Q: The target is a Mor transcription activator domain-containing protein from Bacteroidota, possibly just one domain of it: MATNQTLLNKRNQALFNEYAEMWGKQGMREDLIFEKLSEKYFLCRDTVYRIILKQSKTSKNHEDESGN

The starting minibinder is: MEEFKSAEEAVKELRGLEPEDGGLIAYIANQIIKTKDKEGIKEAIKIVEKAAKEVKDENEKKHYKKLAEKLKKALKAS

Predicted complex (target, then binder):
């Protein structure tokens, strides 16, 4: 049985992957994306936004971009 | 999804959640739908309907009722 933190990580990854597809492949407006994900995952839009932002920063957060 | 090898595994995780874990419950219930396992979907319906009765917030109740309807529709399709 997975822990709640492990389940939360899997959920958040799945949510972010759906966001990236809706935005990048389908060209869906972000307000519609947030509404659909909010309903599907039963999270308020602010929480959906924070998850997406955190997952995006984790992908870009390398400490190696000190140029400029 | 690769996280759950079977509907039985997903149901086991679902039973371990509390009604306030709405986002996790929704996630796992949707994973169970993907398995198309009638027995797993029946168990998910029971758990989700119980959660709908236990939560006090009306929006949470609506969420769980909608989720239960989705599971029941999937049960008919499986």
């Amino acid at each position: 049985m997975a822990t709640n933190q492990t389940l939360l990580n899997k959920r958040n990854q799945a949510l972010f992957n759906e966001y990236a597809e809706m935005w990048g492949k389908q060209g869906m407006r972000e307000d519609l994306i947030f509404e659909k994900l909010s309903e599907k995952y039963f999270l308020c839009r602010d929480t959906v936004y924070r998850i997406i932002l955190k997952q995006s920063k984790t992908s870009k957060n390398h400490e190696d971009e000190s140029g400029n | 999804m690769e996280e759950f090898k079977s509907a039985e595994e997903a149901v086991k995780e679902l039973r371990g959640l509390e009604p306030e874990d709405g986002g996790l419950i929704a996630y796992i219930a949707n994973q169970i739908i993907k398995t198309k396992d009638k027995e797993g979907i029946k168990e998910a319906i029971k758990i989700v309907e119980k959660a709908a009765k236990e939560v006090k917030d009306e929006n949470e109740k609506k969420h769980y009722k909608k989720l239960a309807e989705k599971l029941k529709k999937a049960l008919k399709a499986s």

How does it sit?

A: Binder helix 2 lays Leu24, Tyr27 and Ile28 against the target helix bearing Leu7, Lys10 and Arg11, while Ala26 and Asn30 meet target Tyr41 and Lys40. From binder helix 4, Glu60 and His63 touch Phe42 in a target loop, and Lys66 forms a salt bridge with target Glu39. All structures and binding changes here are computed, not measured.

Q: Does the binder mutation His63→Arg enhance affinity?

A: Yes, predicted affinity is greatly enhanced, and this candidate becomes the baseline. Like histidine, arginine rests on target Phe42, but binder Ala26 and Tyr64 now join it, and binder Phe4 reaches target Leu7. The longer side chain may let the whole interface settle more snugly.

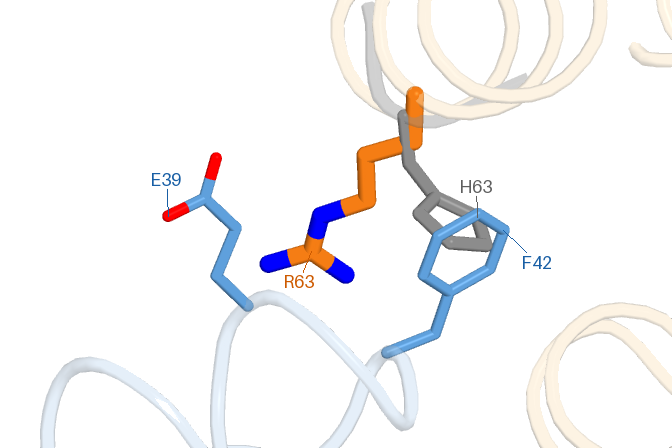
His63→Arg beside target Glu39 and Phe42, with the old side chain gray, the new one orange and target residues blue. The close-ups each come from a single predicted structure, whose polar contacts are dashed; only those that persist from model to model count as bonds in the text.

Q: Does Gly22→Leu + Tyr27→Glu reduce affinity?

A: Yes, predicted affinity drops sharply, with no reliable bound arrangement. In helix 2, Gly22 only grazes target Phe42, while Tyr27 lies against target Lys10, Arg11 and Tyr41. Glutamate's complementary charge may be a poor exchange for that ring, or leucine may crowd the interface.

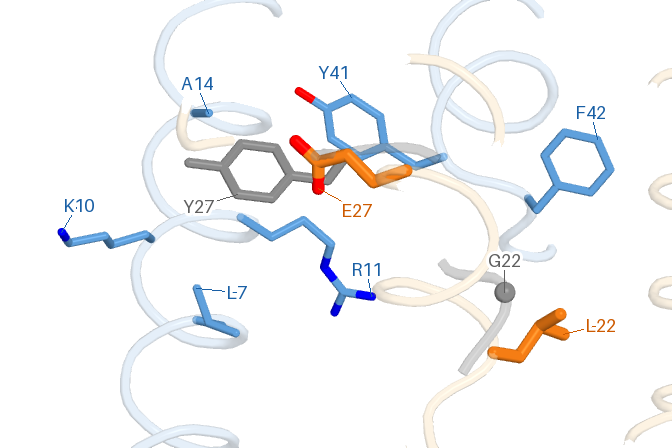
Gly22→Leu + Tyr27→Glu with target Lys10, Arg11, Tyr41 and Phe42.

Q: Is Tyr27→Phe + Asn30→His predicted to strengthen or weaken binding?

A: It is predicted to strengthen it, and both mutations enter the baseline. Phe27 keeps tyrosine's contacts and adds target Ala14, while His30 takes over the contact with target Lys40. A less polar ring plausibly suits the hydrocarbon stems of target Lys10 and Arg11, though either mutation could supply the gain.

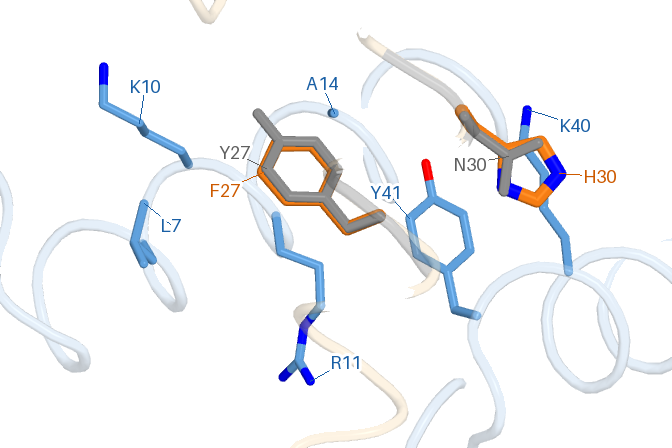
Tyr27→Phe + Asn30→His with target Lys10, Arg11, Ala14, Lys40 and Tyr41.

Q: Does Ile28→Lys + His30→Ala improve on the baseline's affinity?

A: No, modelled affinity is diminished, and the binder sits differently. Position 28 leaves target Leu7 for target Tyr49, bringing its new positive charge near target Arg50. Position 30 gives up target Lys40 and merely brushes target Glu30. Losing both helix 2 contacts probably unseats the original arrangement.

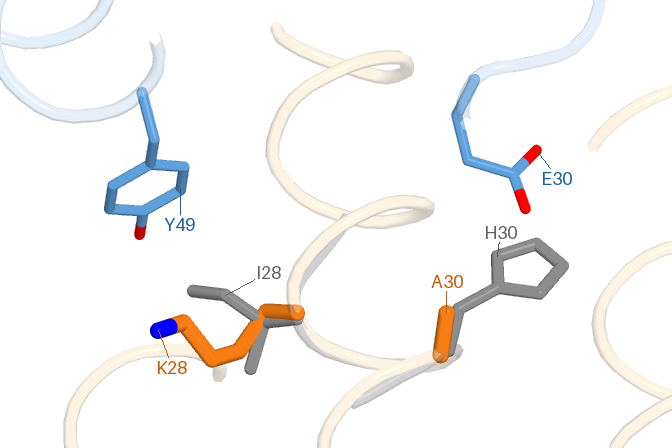
Ile28→Lys + His30→Ala near target Glu30 and Tyr49, with the old binder laid onto the new pose.

Q: Does Leu17→Ser + Tyr64→Phe lower affinity?

A: Yes, computed affinity falls steeply. Position 64 in helix 4 still meets target Phe42, but loop position 17 loses its light touch on target Asn4 and Leu7. Binder Leu24 also parts from target Asn4 and Arg11, and binder Ile28 from target Leu7, suggesting that helix 2 loosens.

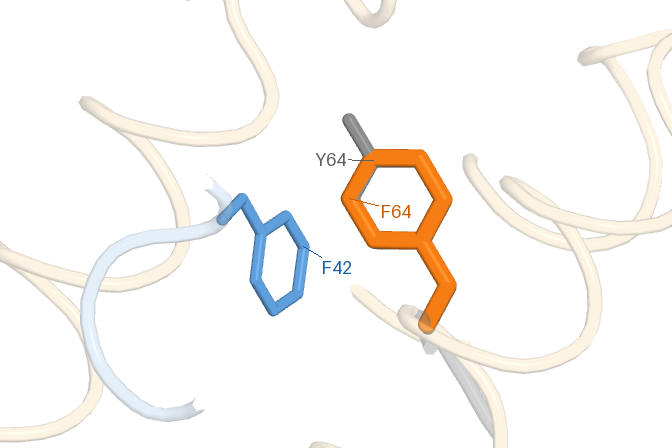
Tyr64→Phe beside target Phe42.

Q: Should Glu3→Arg + Gly22→Tyr strengthen or weaken binding?

A: It is predicted to weaken it greatly, leaving no trustworthy pose. In the baseline, loop residue Glu3 touches target Ala14 and hydrogen-bonds through its backbone to target Lys10. Arginine might repel that lysine, and tyrosine might not fit where Gly22 skims target Phe42.

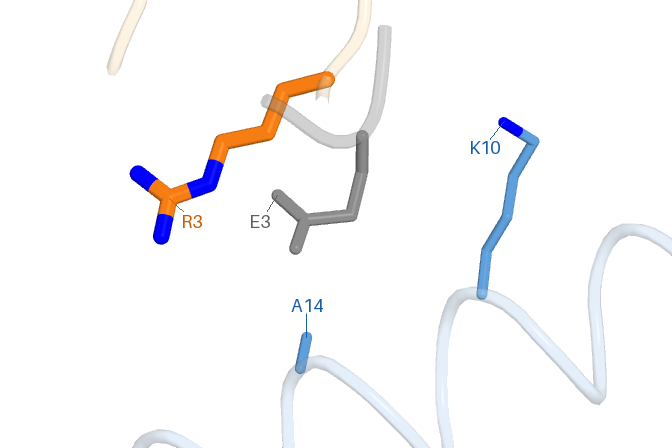
Glu3→Arg near target Lys10 and Ala14, with the candidate laid onto the earlier design's pose.

Q: Does Leu17→His show enhanced affinity?

A: No, predicted affinity is much diminished. Both side chains only graze target Asn4 and Leu7, so direct contacts explain little. However, binder Glu13 loses its packing and hydrogen bond with target Ala2, and binder Leu24 loses target Arg11, as in the serine candidate. Leucine may support neighbouring binder residues in a way these polar replacements cannot.

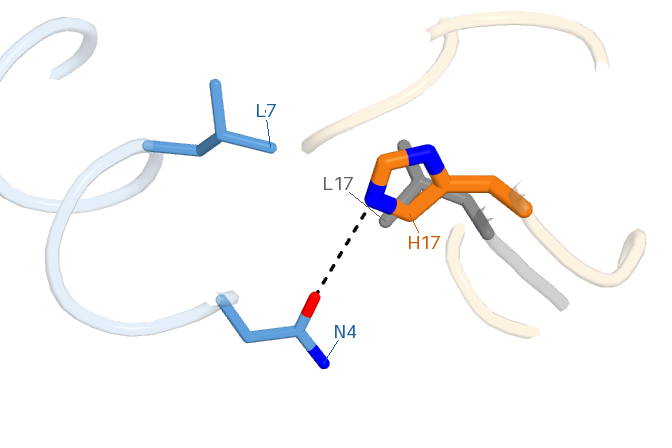
Leu17→His beside target Asn4 and Leu7.

Q: Does Phe27→Trp + Gln31→Trp reduce affinity?

A: No, predicted affinity seems steady, and the baseline stands. Trp27 keeps phenylalanine's contacts and adds target Leu7, while Trp31 loses glutamine's faint touch on target Ala14. Binder Ile28 and Leu24 let go of target Leu7 and Asn4 respectively, so the new contact may simply replace others.

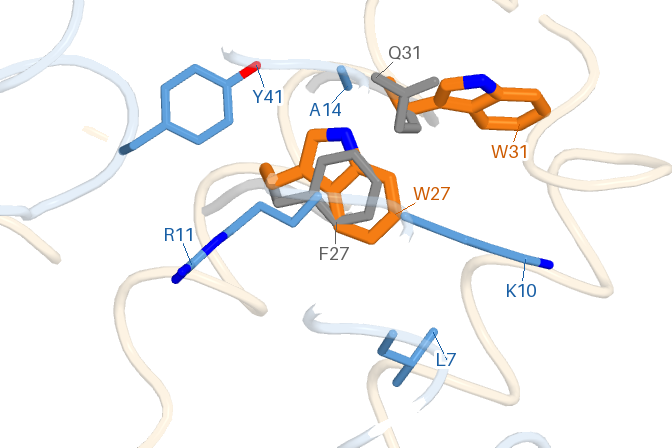
Phe27→Trp + Gln31→Trp with target Leu7, Lys10, Arg11, Ala14 and Tyr41.

Q: Is His30→Glu + Arg63→Val expected to strengthen or weaken binding?

A: It is expected to weaken it severely, and no convincing complex emerges. The baseline rests His30 on target Lys40 and Arg63 on target Phe42. Short, branched valine may fail to reach that ring and suits a helix poorly, but glutamate could share the blame.

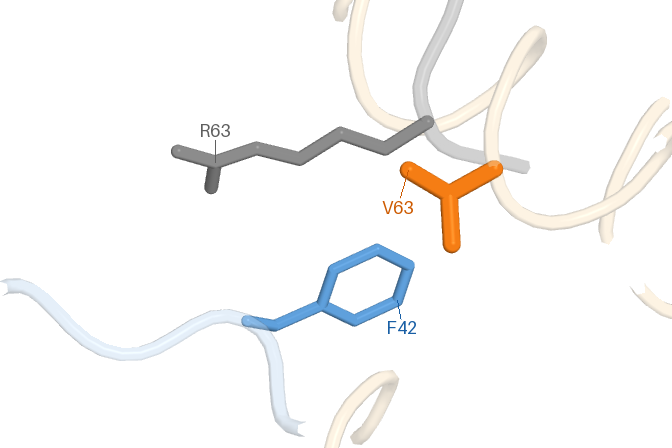
Arg63→Val beside target Phe42.

Q: Does Gly23→Ser + Glu60→Leu enhance affinity over the baseline?

A: Yes, predicted affinity is greatly enhanced, and both mutations carry forward. Where Gly23 in helix 2 hardly reaches the target, serine hydrogen-bonds to target Arg11 and the backbone of target Tyr41, and touches target Leu43. Glu60 has no stable contact in the outgoing baseline, whereas leucine lies against target Phe42. Binder Phe4 also gains target Lys10. Both the hydrogen bonds and the hydrophobic cover plausibly help, in unknown shares.

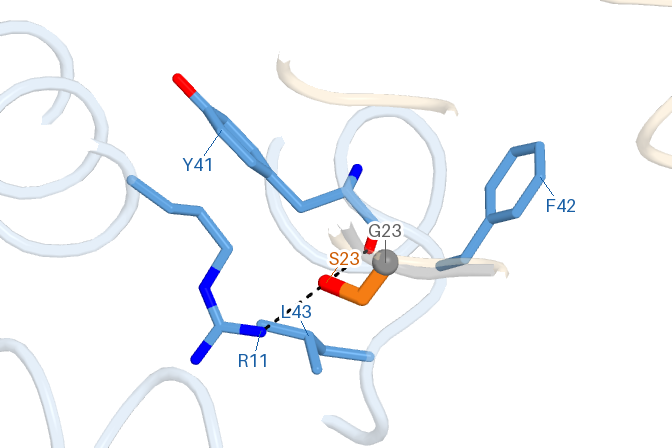
Gly23→Ser with target Arg11, Tyr41, Phe42 and Leu43.

Q: Does Lys66→Arg reduce affinity?

A: No, computed affinity holds steady, so Lys66 stays. Either residue bridges from helix 4 to target Glu39, suggesting that the two positive groups serve equally well.

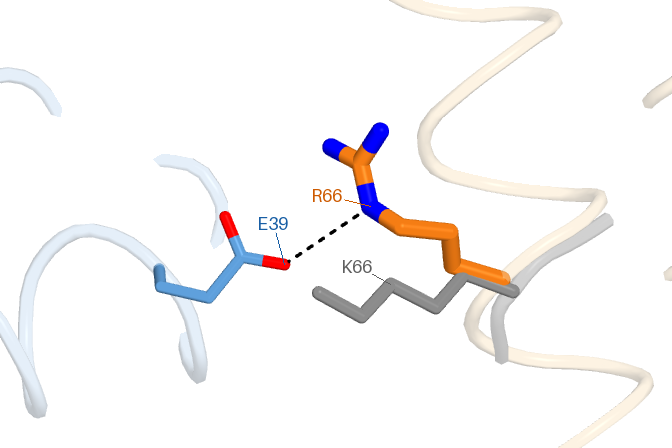
Lys66→Arg beside target Glu39.

Q: Would Glu3→Leu strengthen or weaken binding?

A: Neither; predicted binding stays about the same, and the baseline is unchanged. The hydrogen bond to target Lys10 survives, presumably because it uses the binder's backbone. Position 3 loses target Ala14 and binder Phe4 loses target Lys10, at little apparent cost.

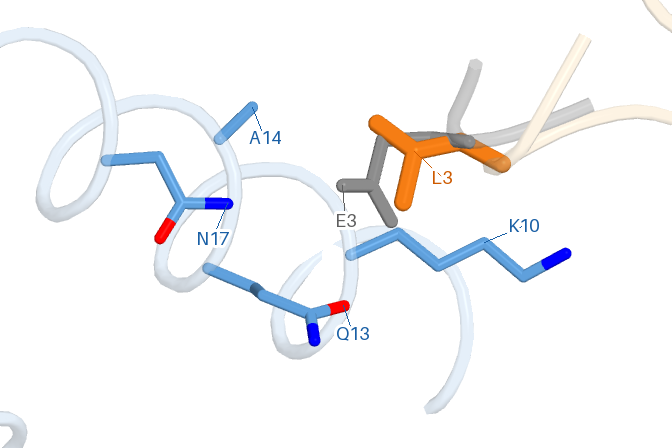
Glu3→Leu with target Lys10, Gln13, Ala14 and Asn17.

Q: Does Ala26→Asn + Arg63→Met raise affinity?

A: No, modelled affinity is far lower. Asn26 exchanges alanine's fit against target Tyr41 and Phe42 for a hydrogen bond to the backbone of target Lys40. Met63 still touches target Phe42, but binder Tyr64 and Leu67 lose that ring, and binder His30 loses target Lys40. The new bond apparently cannot repay the lost packing.

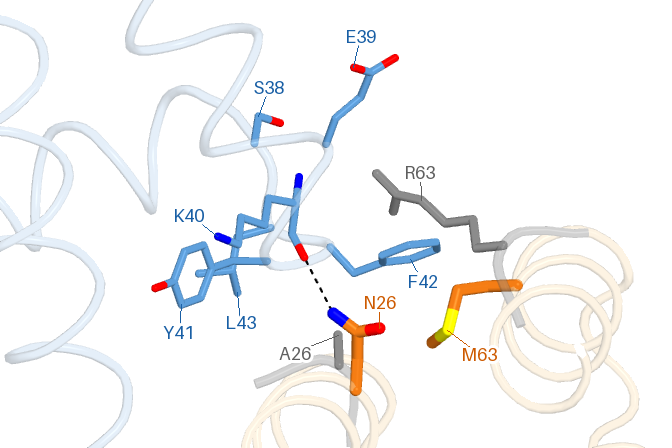
Ala26→Asn + Arg63→Met with target Lys40, Tyr41 and Phe42.

Q: Does Glu3→Ile + Gln31→Glu decrease affinity?

A: No, predicted affinity is about level, and neither mutation is kept. Ile3 retains the backbone bond to target Lys10 and the contact with target Ala14, and leans on that lysine as binder Phe4 leaves it. Glu31, like glutamine, only skims target Ala14. Both positions seem tolerant.

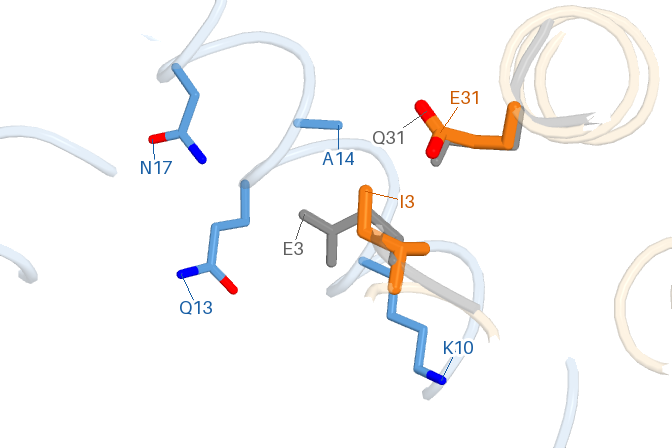
Glu3→Ile + Gln31→Glu with target Lys10, Gln13, Ala14 and Asn17.

Q: Is Phe27→His + Leu67→Ala predicted to tighten or loosen binding?

A: It is predicted to loosen it drastically, with no dependable placement of the binder. In the baseline, Phe27 nestles among target Lys10, Arg11, Ala14 and Tyr41, and Leu67 in helix 4 meets target Phe42. A more polar ring and a shortened side chain probably erode both patches together.

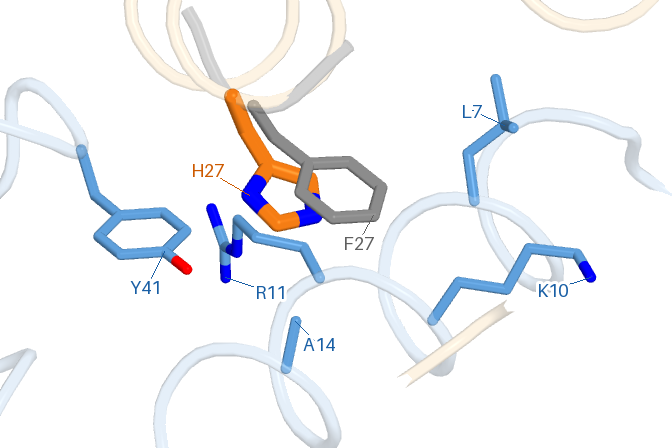
Phe27→His near target Lys10, Arg11, Ala14 and Tyr41, with the candidate laid onto the earlier design's pose.

Q: Does Gly22→Pro show enhanced affinity?

A: No, predicted affinity is diminished. Proline presses on target Phe42, which glycine only brushes, but binder Leu60 loses its contact with that ring. Added bulk here may displace better packing, which would also fit the leucine and tyrosine candidates.

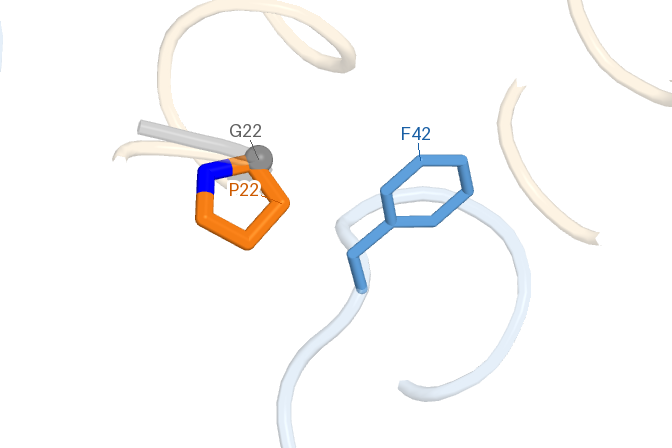
Gly22→Pro beside target Phe42.

Q: Which design comes out best overall?

A: The candidate combining Gly23→Ser + Tyr27→Phe + Asn30→His + Glu60→Leu + His63→Arg is predicted to bind far better than the start, with a confidently modelled interface.

Its sequence is: MEEFKSAEEAVKELRGLEPEDGSLIAFIAHQIIKTKDKEGIKEAIKIVEKAAKEVKDENLKKRYKKLAEKLKKALKAS

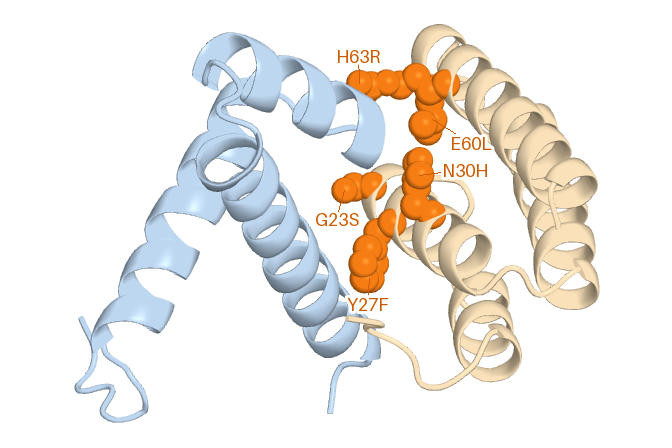
The whole final complex, with the target pale blue, the binder pale orange and side chains that differ from the start as orange spheres.

Q: What does this target want from a binder?

A: The predictions favor surrounding target Phe42 with a small Ala26 and the larger Leu60, Arg63, Tyr64 and Leu67. Along the target helix from Leu7 to Ala14, they favor hydrophobic binder residues: Phe4, Leu24, Ile28 and a ring such as phenylalanine at 27. Between these patches, binder Ser23 supplies hydrogen bonds to target Arg11 and Tyr41. Binder His30 rests on target Lys40, and either lysine or arginine at 66 pairs with target Glu39.

Binder positions 3 and 31 allow some variety, but the predictions favor keeping Leu17 and Gly22 despite their scant contacts. On the less certain evidence of paired mutations, they disfavor charge at 27 or 28, histidine at 27, asparagine at 26, and short side chains at 63 or 67.